The starting design is an antibody Fv that sits across a helix of osmotically-inducible protein Y from Betaproteobacteria. All structures here are computed, and every verdict on binding comes from a prediction rather than a measurement.

Target: MNGSRTIKRYGAATALLACMSLGVLGGCASNDPRRSVAESVDDAAITAKVKAALVGDPELKASDINVETVQGVVQLSGFVSSAESVATAATVARTVKGVKSVRNDLRLK

Starting design: VH: QVQLQESGPGLVKPSETLSLTCTVSGFSISKNFWHWVRQAPGKGLEWLGVIKGSGDTHYNTPFTSRLTISVDTSKNQFSLKLSSVTAADTAVYYCARAKYTPIDHWGQGTLVTVSS VL: EIVLTQSPDFQSVTPKEKVTITCRASQSININLHWYQQKPDQSPKLLIKHASSLASGIPSRFSGSGSGTDFTLTINSLEAEDAATYYCQQDPQYPFTFGQGTKLEIK

Numbering is sequential along each chain, not an antibody scheme. Heavy F33, Y100 and T101 rest on the helix at target T95, T88 and T91, while heavy Y100 and K99 reach target D57 and E59 in an acidic loop. The light chain covers target A83, E84, V86, A87 and R94, and hydrogen-bonds to the stretch from V102 to L106.

## Heavy K52R and G55D, light N30Q

What do heavy K52R, heavy G55D and light N30Q do together? The mutant scores below the start, which remains the incumbent. Neither heavy position had a steady target contact, but light N30 hydrogen-bonded to the backbone of target N104 and L106. A longer glutamine might spoil that geometry, though there is no reliable pose to check.

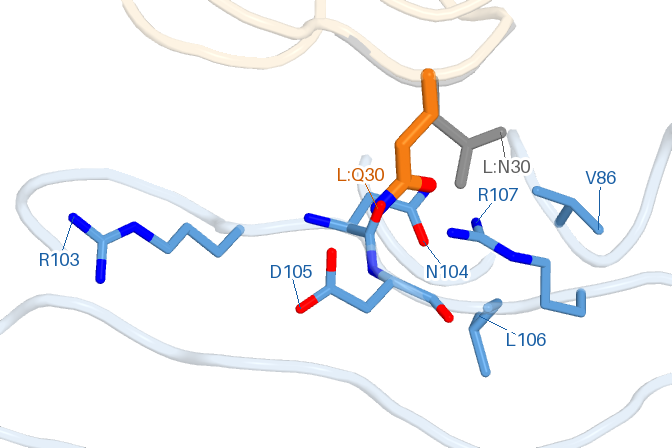
Light N30Q is overlaid on the earlier pose, with the old side chain gray, the new one orange, and target residues including N104 and L106 blue. Here and below, any dashes link polar atoms that lie close in one sampled model; the description keeps to bonds found in a majority of the models.

## Heavy D56F and T101S

How about heavy D56F with heavy T101S? This pair is predicted to bind far better and becomes the incumbent. Heavy D56 had no steady partner, whereas F56 lies against target R94 and T95. The smaller heavy S101 only grazes target A87 and T91, while heavy F33 gains contact with T91 and light H50 with target A83. Aromatic packing from CDR-H2 plausibly helps, but neither mutation is tested alone.

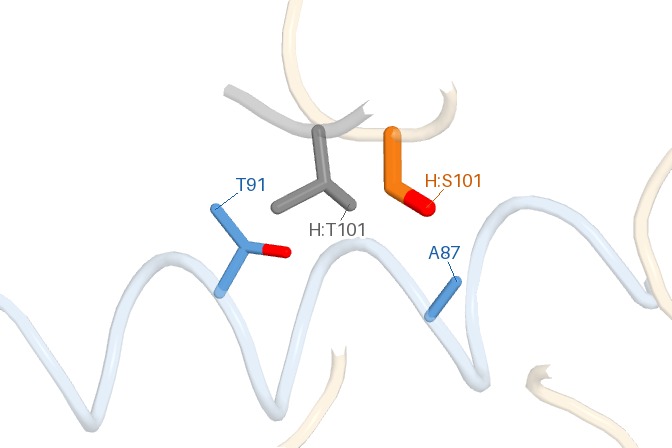
Heavy T101S is shown beside target A87 and T91.

## Heavy F33M and K99R

Where do heavy F33M and K99R land? They score far below the incumbent, and the complex cannot be modelled with confidence. Heavy F33 covered target T91 and T95, and heavy K99 formed a salt bridge with target E59. Arginine keeps the charge, so its different shape or the loss of the phenyl ring may be responsible.

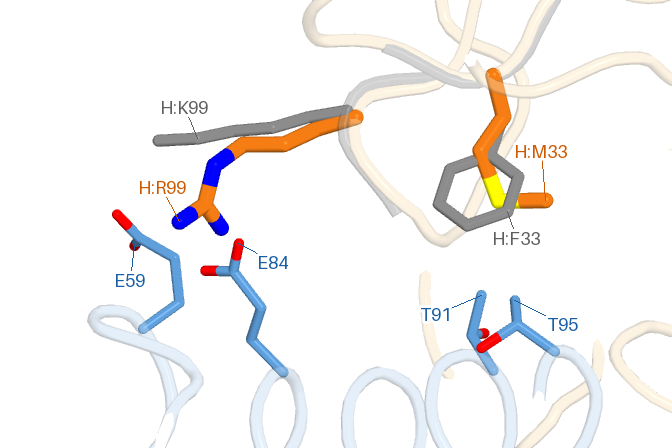
Heavy K99R and F33M are overlaid on the earlier pose near target E59, T91 and T95.

## Heavy F56N, light N32Y

What happens with heavy F56N and light N32Y? The combination is expected to hurt badly, and no dependable pose emerges. It removes the ring that lay on target R94 and T95 and adds a bulky one where light N32 met target A87. Either could be costly.

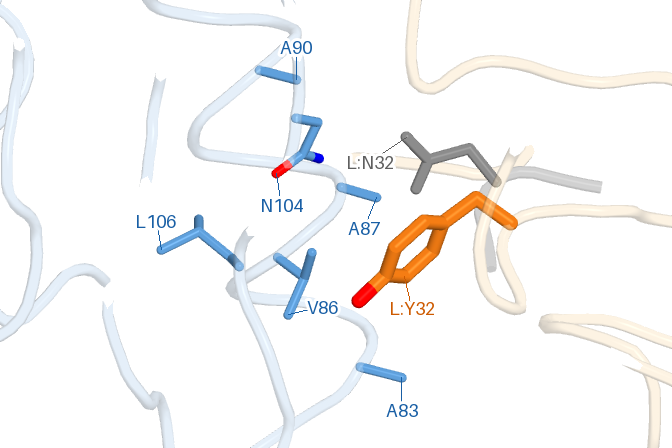
Light N32Y is shown near target V86, A87, A90 and N104.

## Heavy Y100Q

What does heavy Y100Q do alone? It is predicted to bind worse. Glutamine keeps the hydrogen bond to target D57 but gives up tyrosine's packing on D57, E59, T88, T91 and V92. Contacts elsewhere come and go, including the loss of heavy F33 from target T91. The ring's broad surface appears to matter beyond the hydrogen bond.

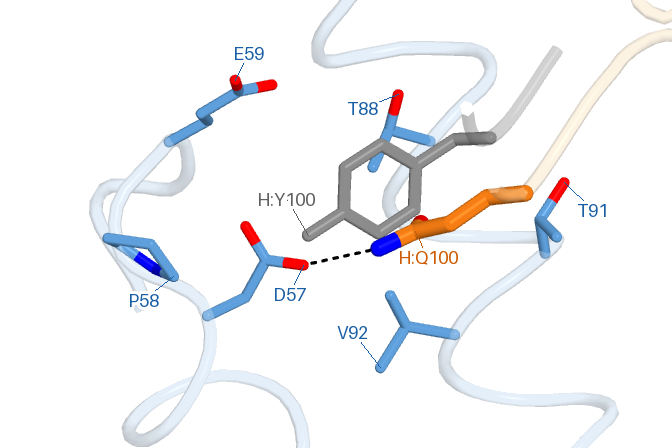
Heavy Y100Q is shown among target D57, E59, T88, T91 and V92.

## Light P92N

And light P92N, in CDR-L3? It scores above the incumbent and is carried forward. The proline only brushed target A90 and R94. Asparagine hydrogen-bonds to R94 through its backbone, and light F96 now packs on that arginine too. Since the bond uses the main chain, the gain may come from freeing the loop of proline's rigidity.

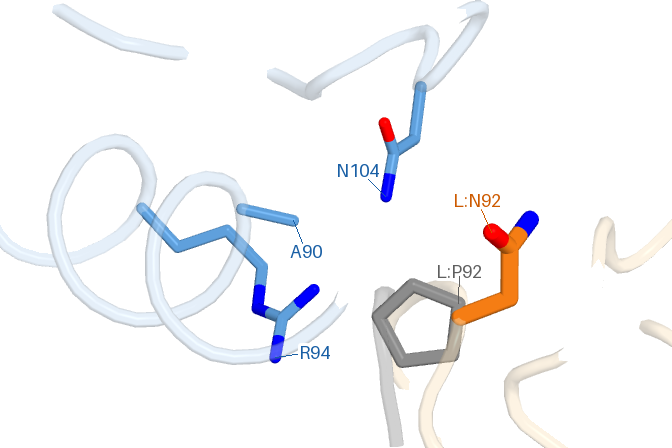
Light P92N is shown with target A90, R94 and N104.

## Heavy Y100K and S101R, light H50K

How does the site take heavy Y100K, heavy S101R and light H50K? Predicted binding is far worse, with no trustworthy pose. Target D57, E59 and E84 offer negative charge nearby, but heavy Y100 and light H50 also packed on uncharged helix residues, which heavy S101 skimmed. Long, charged side chains may suit that surface poorly.

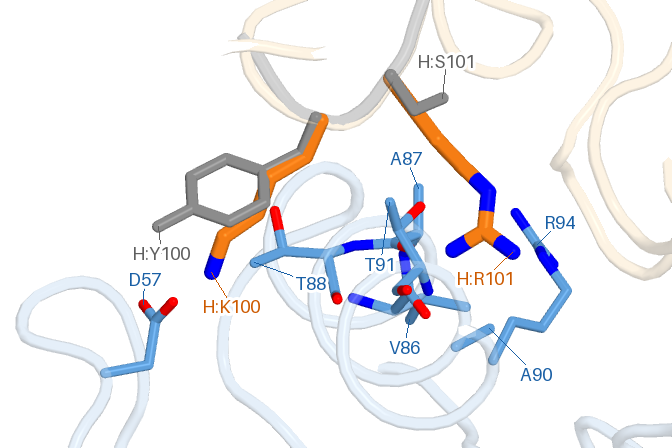
Heavy Y100K and S101R are overlaid on the earlier pose near target D57, A87, T88 and T91.

## Light I29V, N32L and Y94F

What comes of light I29V, N32L and Y94F? Together they are expected to help, and this mutant becomes the incumbent. Light 29 has no steady contact before or after, and light 94 packs on target R94 with either ring. Light N32 had been only grazing target V86, A87 and N104, whereas L32 settles onto A87. Leucine against alanine is a natural hydrophobic match, though the credit belongs to the set.

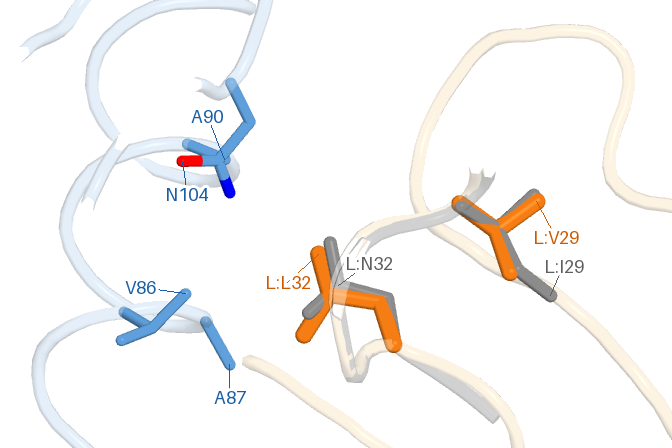
Light N32L and I29V are shown with target V86, A87, A90 and N104.

## Heavy F33S and Y100N

What follows from heavy F33S and Y100N? The mutant scores far below the incumbent. Serine loses phenylalanine's contact with target T91 and T95. Asparagine still meets target T88 and T91 but loses V92 and the hydrogen bond to D57, and heavy F56 slips off target R94. The smaller side chains probably leave too much of the helix uncovered.

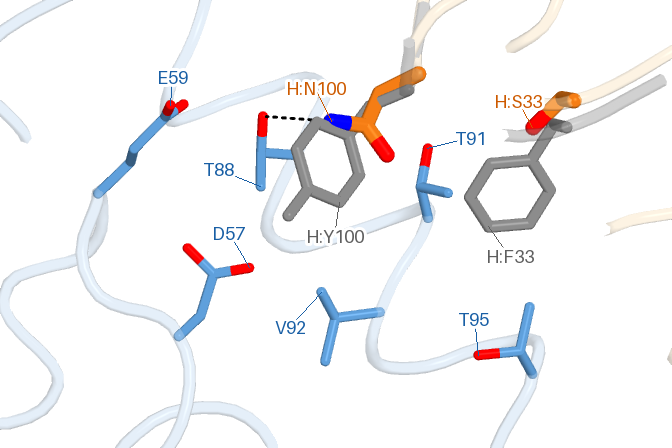
Heavy Y100N and F33S are shown with target D57, T88, T91, V92 and T95.

## Heavy Y100H and S101P, light N30E

How do heavy Y100H, heavy S101P and light N30E fare? They are predicted to bind far worse, and the pose is too uncertain to show why. Histidine may fall short of target D57, and proline may distort CDR-H3. Glutamate lacks the amide with which light N30 could donate hydrogen bonds to the target backbone.

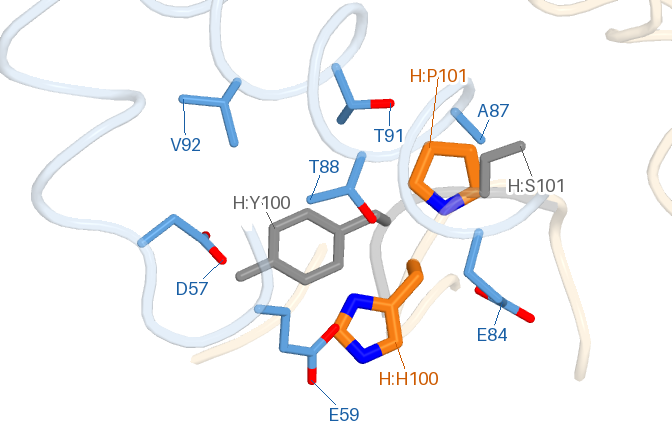
Heavy Y100H and S101P are overlaid on the earlier pose near target D57, A87, T88 and T91.

## Heavy F56I, light I31E and L32F

What about heavy F56I with light I31E and L32F? These are expected to hurt a great deal, and the antibody has no convincing placement. Light I31 sat on target A83 and V86, a nonpolar patch likely to disfavor glutamate. Losing the ring on target R94 and T95, or crowding A87, could also contribute.

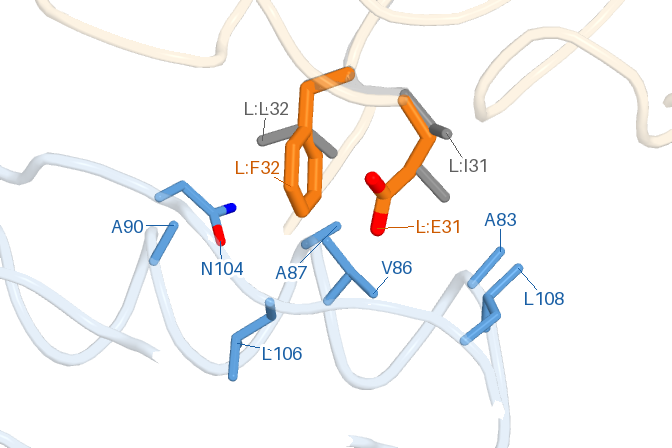
Light L32F and I31E are overlaid on the earlier pose near target A83, V86 and A87.

## Light L32Y

What does light L32Y do by itself? It scores far below the incumbent. Leucine fitted against target A87, and this one mutation leaves no reliable pose. A reasonable inference is that tyrosine is too large or rigid for the space beside the helix.

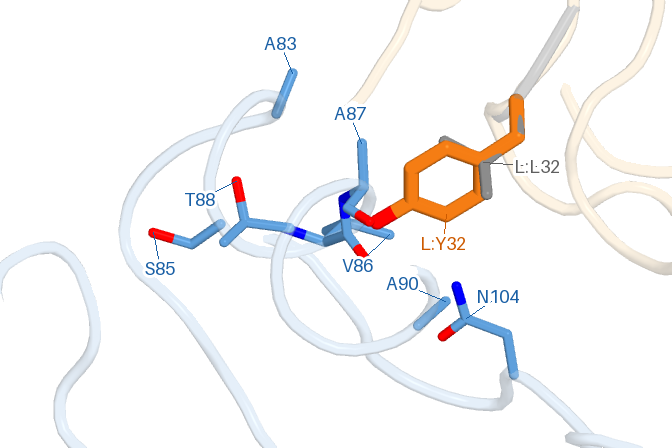
Light L32Y is overlaid on the earlier pose near target V86, A87, A90 and N104.

## Heavy F33L, light I31F

How do heavy F33L and light I31F compare with the incumbent? The pair is predicted to bind worse. Heavy L33 keeps target T91 but loses T95, which heavy K52 now touches and hydrogen-bonds. Light F31 keeps target A83 and trades V86 for L108, leaving V86 to light L32. The new contacts apparently do not make up for the original fit.

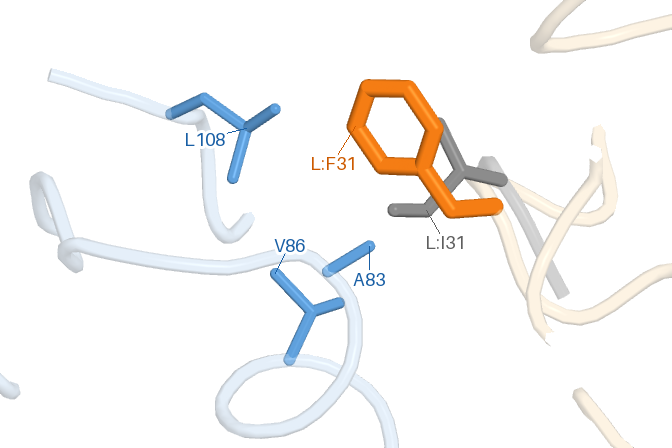
Light I31F is shown with target A83, V86 and L108.

## Heavy F56L, light L32K and F94L

What is the effect of heavy F56L with light L32K and F94L? The mutant scores far below the incumbent and adopts a different pose. Heavy L56 lies on target A53, V92 and T95, and light 94 moves from target R94 to T95. Light 32 leaves target A87 and places its new positive charge beside R94, a probable repulsion. With the pose shifted, no single cause stands out.

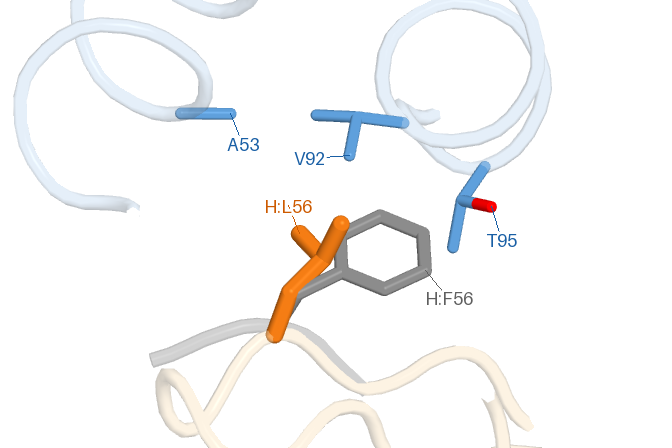
Heavy F56L is shown near target A53, V92 and T95, with the old binder overlaid on the new pose.

## Light S53T

Does light S53T matter? It scores about level with the incumbent, which stays. Neither side chain makes steady contact with the target, so the extra methyl group presumably has little to act on.

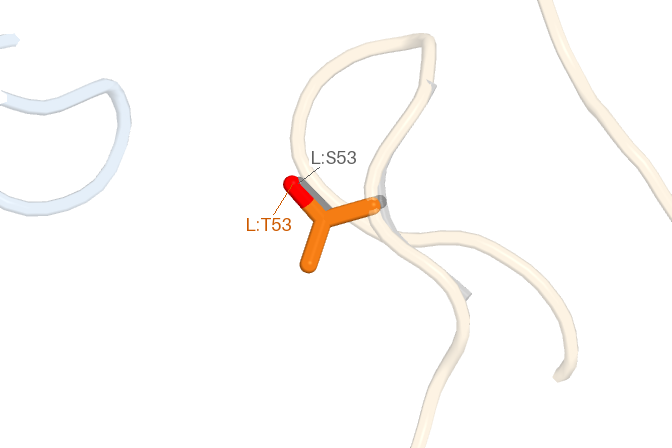
Light S53T is shown with no target residue close enough to draw.

## Heavy S101A

Does heavy S101A change the picture? Predicted binding is essentially unchanged, and serine is kept. Both residues skim target A87 and T91, and alanine also brushes E84. The serine hydroxyl seems to contribute little.

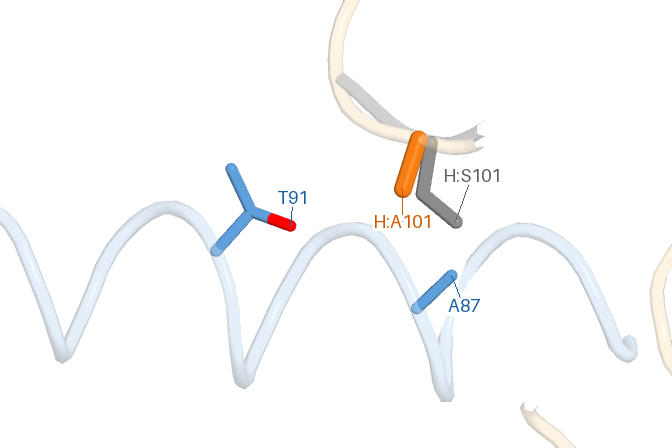
Heavy S101A is shown beside target A87 and T91.

## Light L32H

Where does light L32H rank? It falls far below the incumbent. Histidine keeps target A87, adds V86 and hydrogen-bonds to N104. However, light N30 loses its bond to target L106, light H50 leaves target A83, and light F96 leaves target R94. Accommodating the ring appears to cost more across the interface than it earns locally.

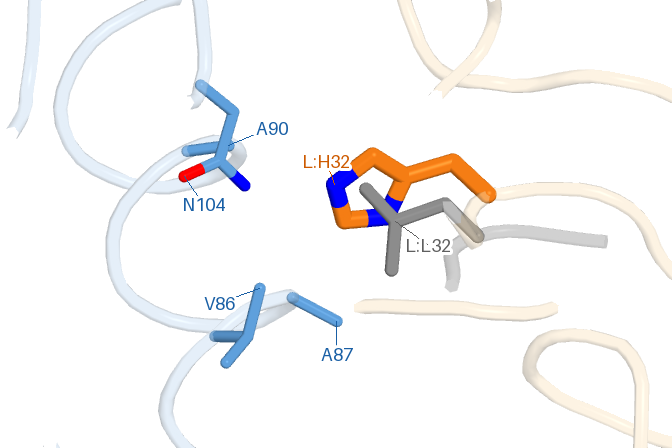
Light L32H is shown with target V86, A87, A90 and N104.

## What this target wants

The best design of the series carries heavy D56F and T101S with light I29V, N32L, P92N and Y94F. It is predicted to bind far better than the start, with a confidently modelled interface.

Final design: VH: QVQLQESGPGLVKPSETLSLTCTVSGFSISKNFWHWVRQAPGKGLEWLGVIKGSGFTHYNTPFTSRLTISVDTSKNQFSLKLSSVTAADTAVYYCARAKYSPIDHWGQGTLVTVSS VL: EIVLTQSPDFQSVTPKEKVTITCRASQSVNILLHWYQQKPDQSPKLLIKHASSLASGIPSRFSGSGSGTDFTLTINSLEAEDAATYYCQQDNQFPFTFGQGTKLEIK

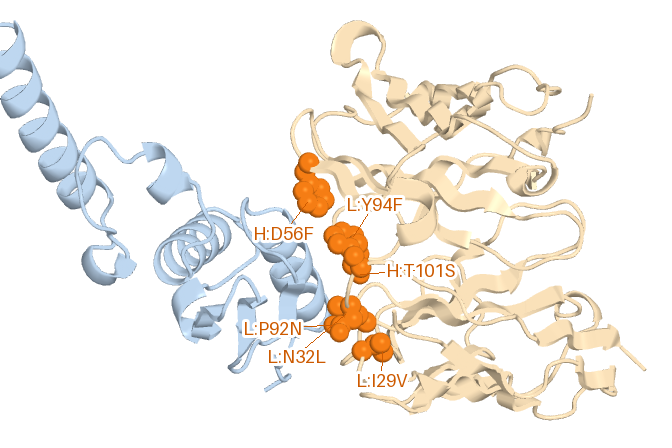
The final complex shows the target in pale blue and the binder in pale orange, with side chains that differ from the start as orange spheres.

The predictions favor aromatic cover for the target's threonine-rich helix: heavy F33 on T91 and T95, heavy F56 on R94 and T95, and heavy Y100 on T88, T91 and V92, with a hydrogen bond to D57. Of these, only Y100 is tested alone. At heavy 101, serine and alanine serve about equally.

On the light chain, they favor aliphatic I31 and L32 against target A83, V86 and A87, and the short amide of light N30 against the backbone of target N104 and L106. Target R94 is held by light F94 and F96 and the backbones of light D91 and N92, with asparagine preferred over proline at 92. Salt bridges join heavy K99 to target E59 and light K49 to target E84, beside the packing of light H50.

The clearest things to avoid are rings at light 32 and loss of the tyrosine at heavy 100. Combined mutants also argue against replacing heavy F33 or F56, or adding charge where the binder packs on the helix. A new contact is best judged alongside the ones it displaces.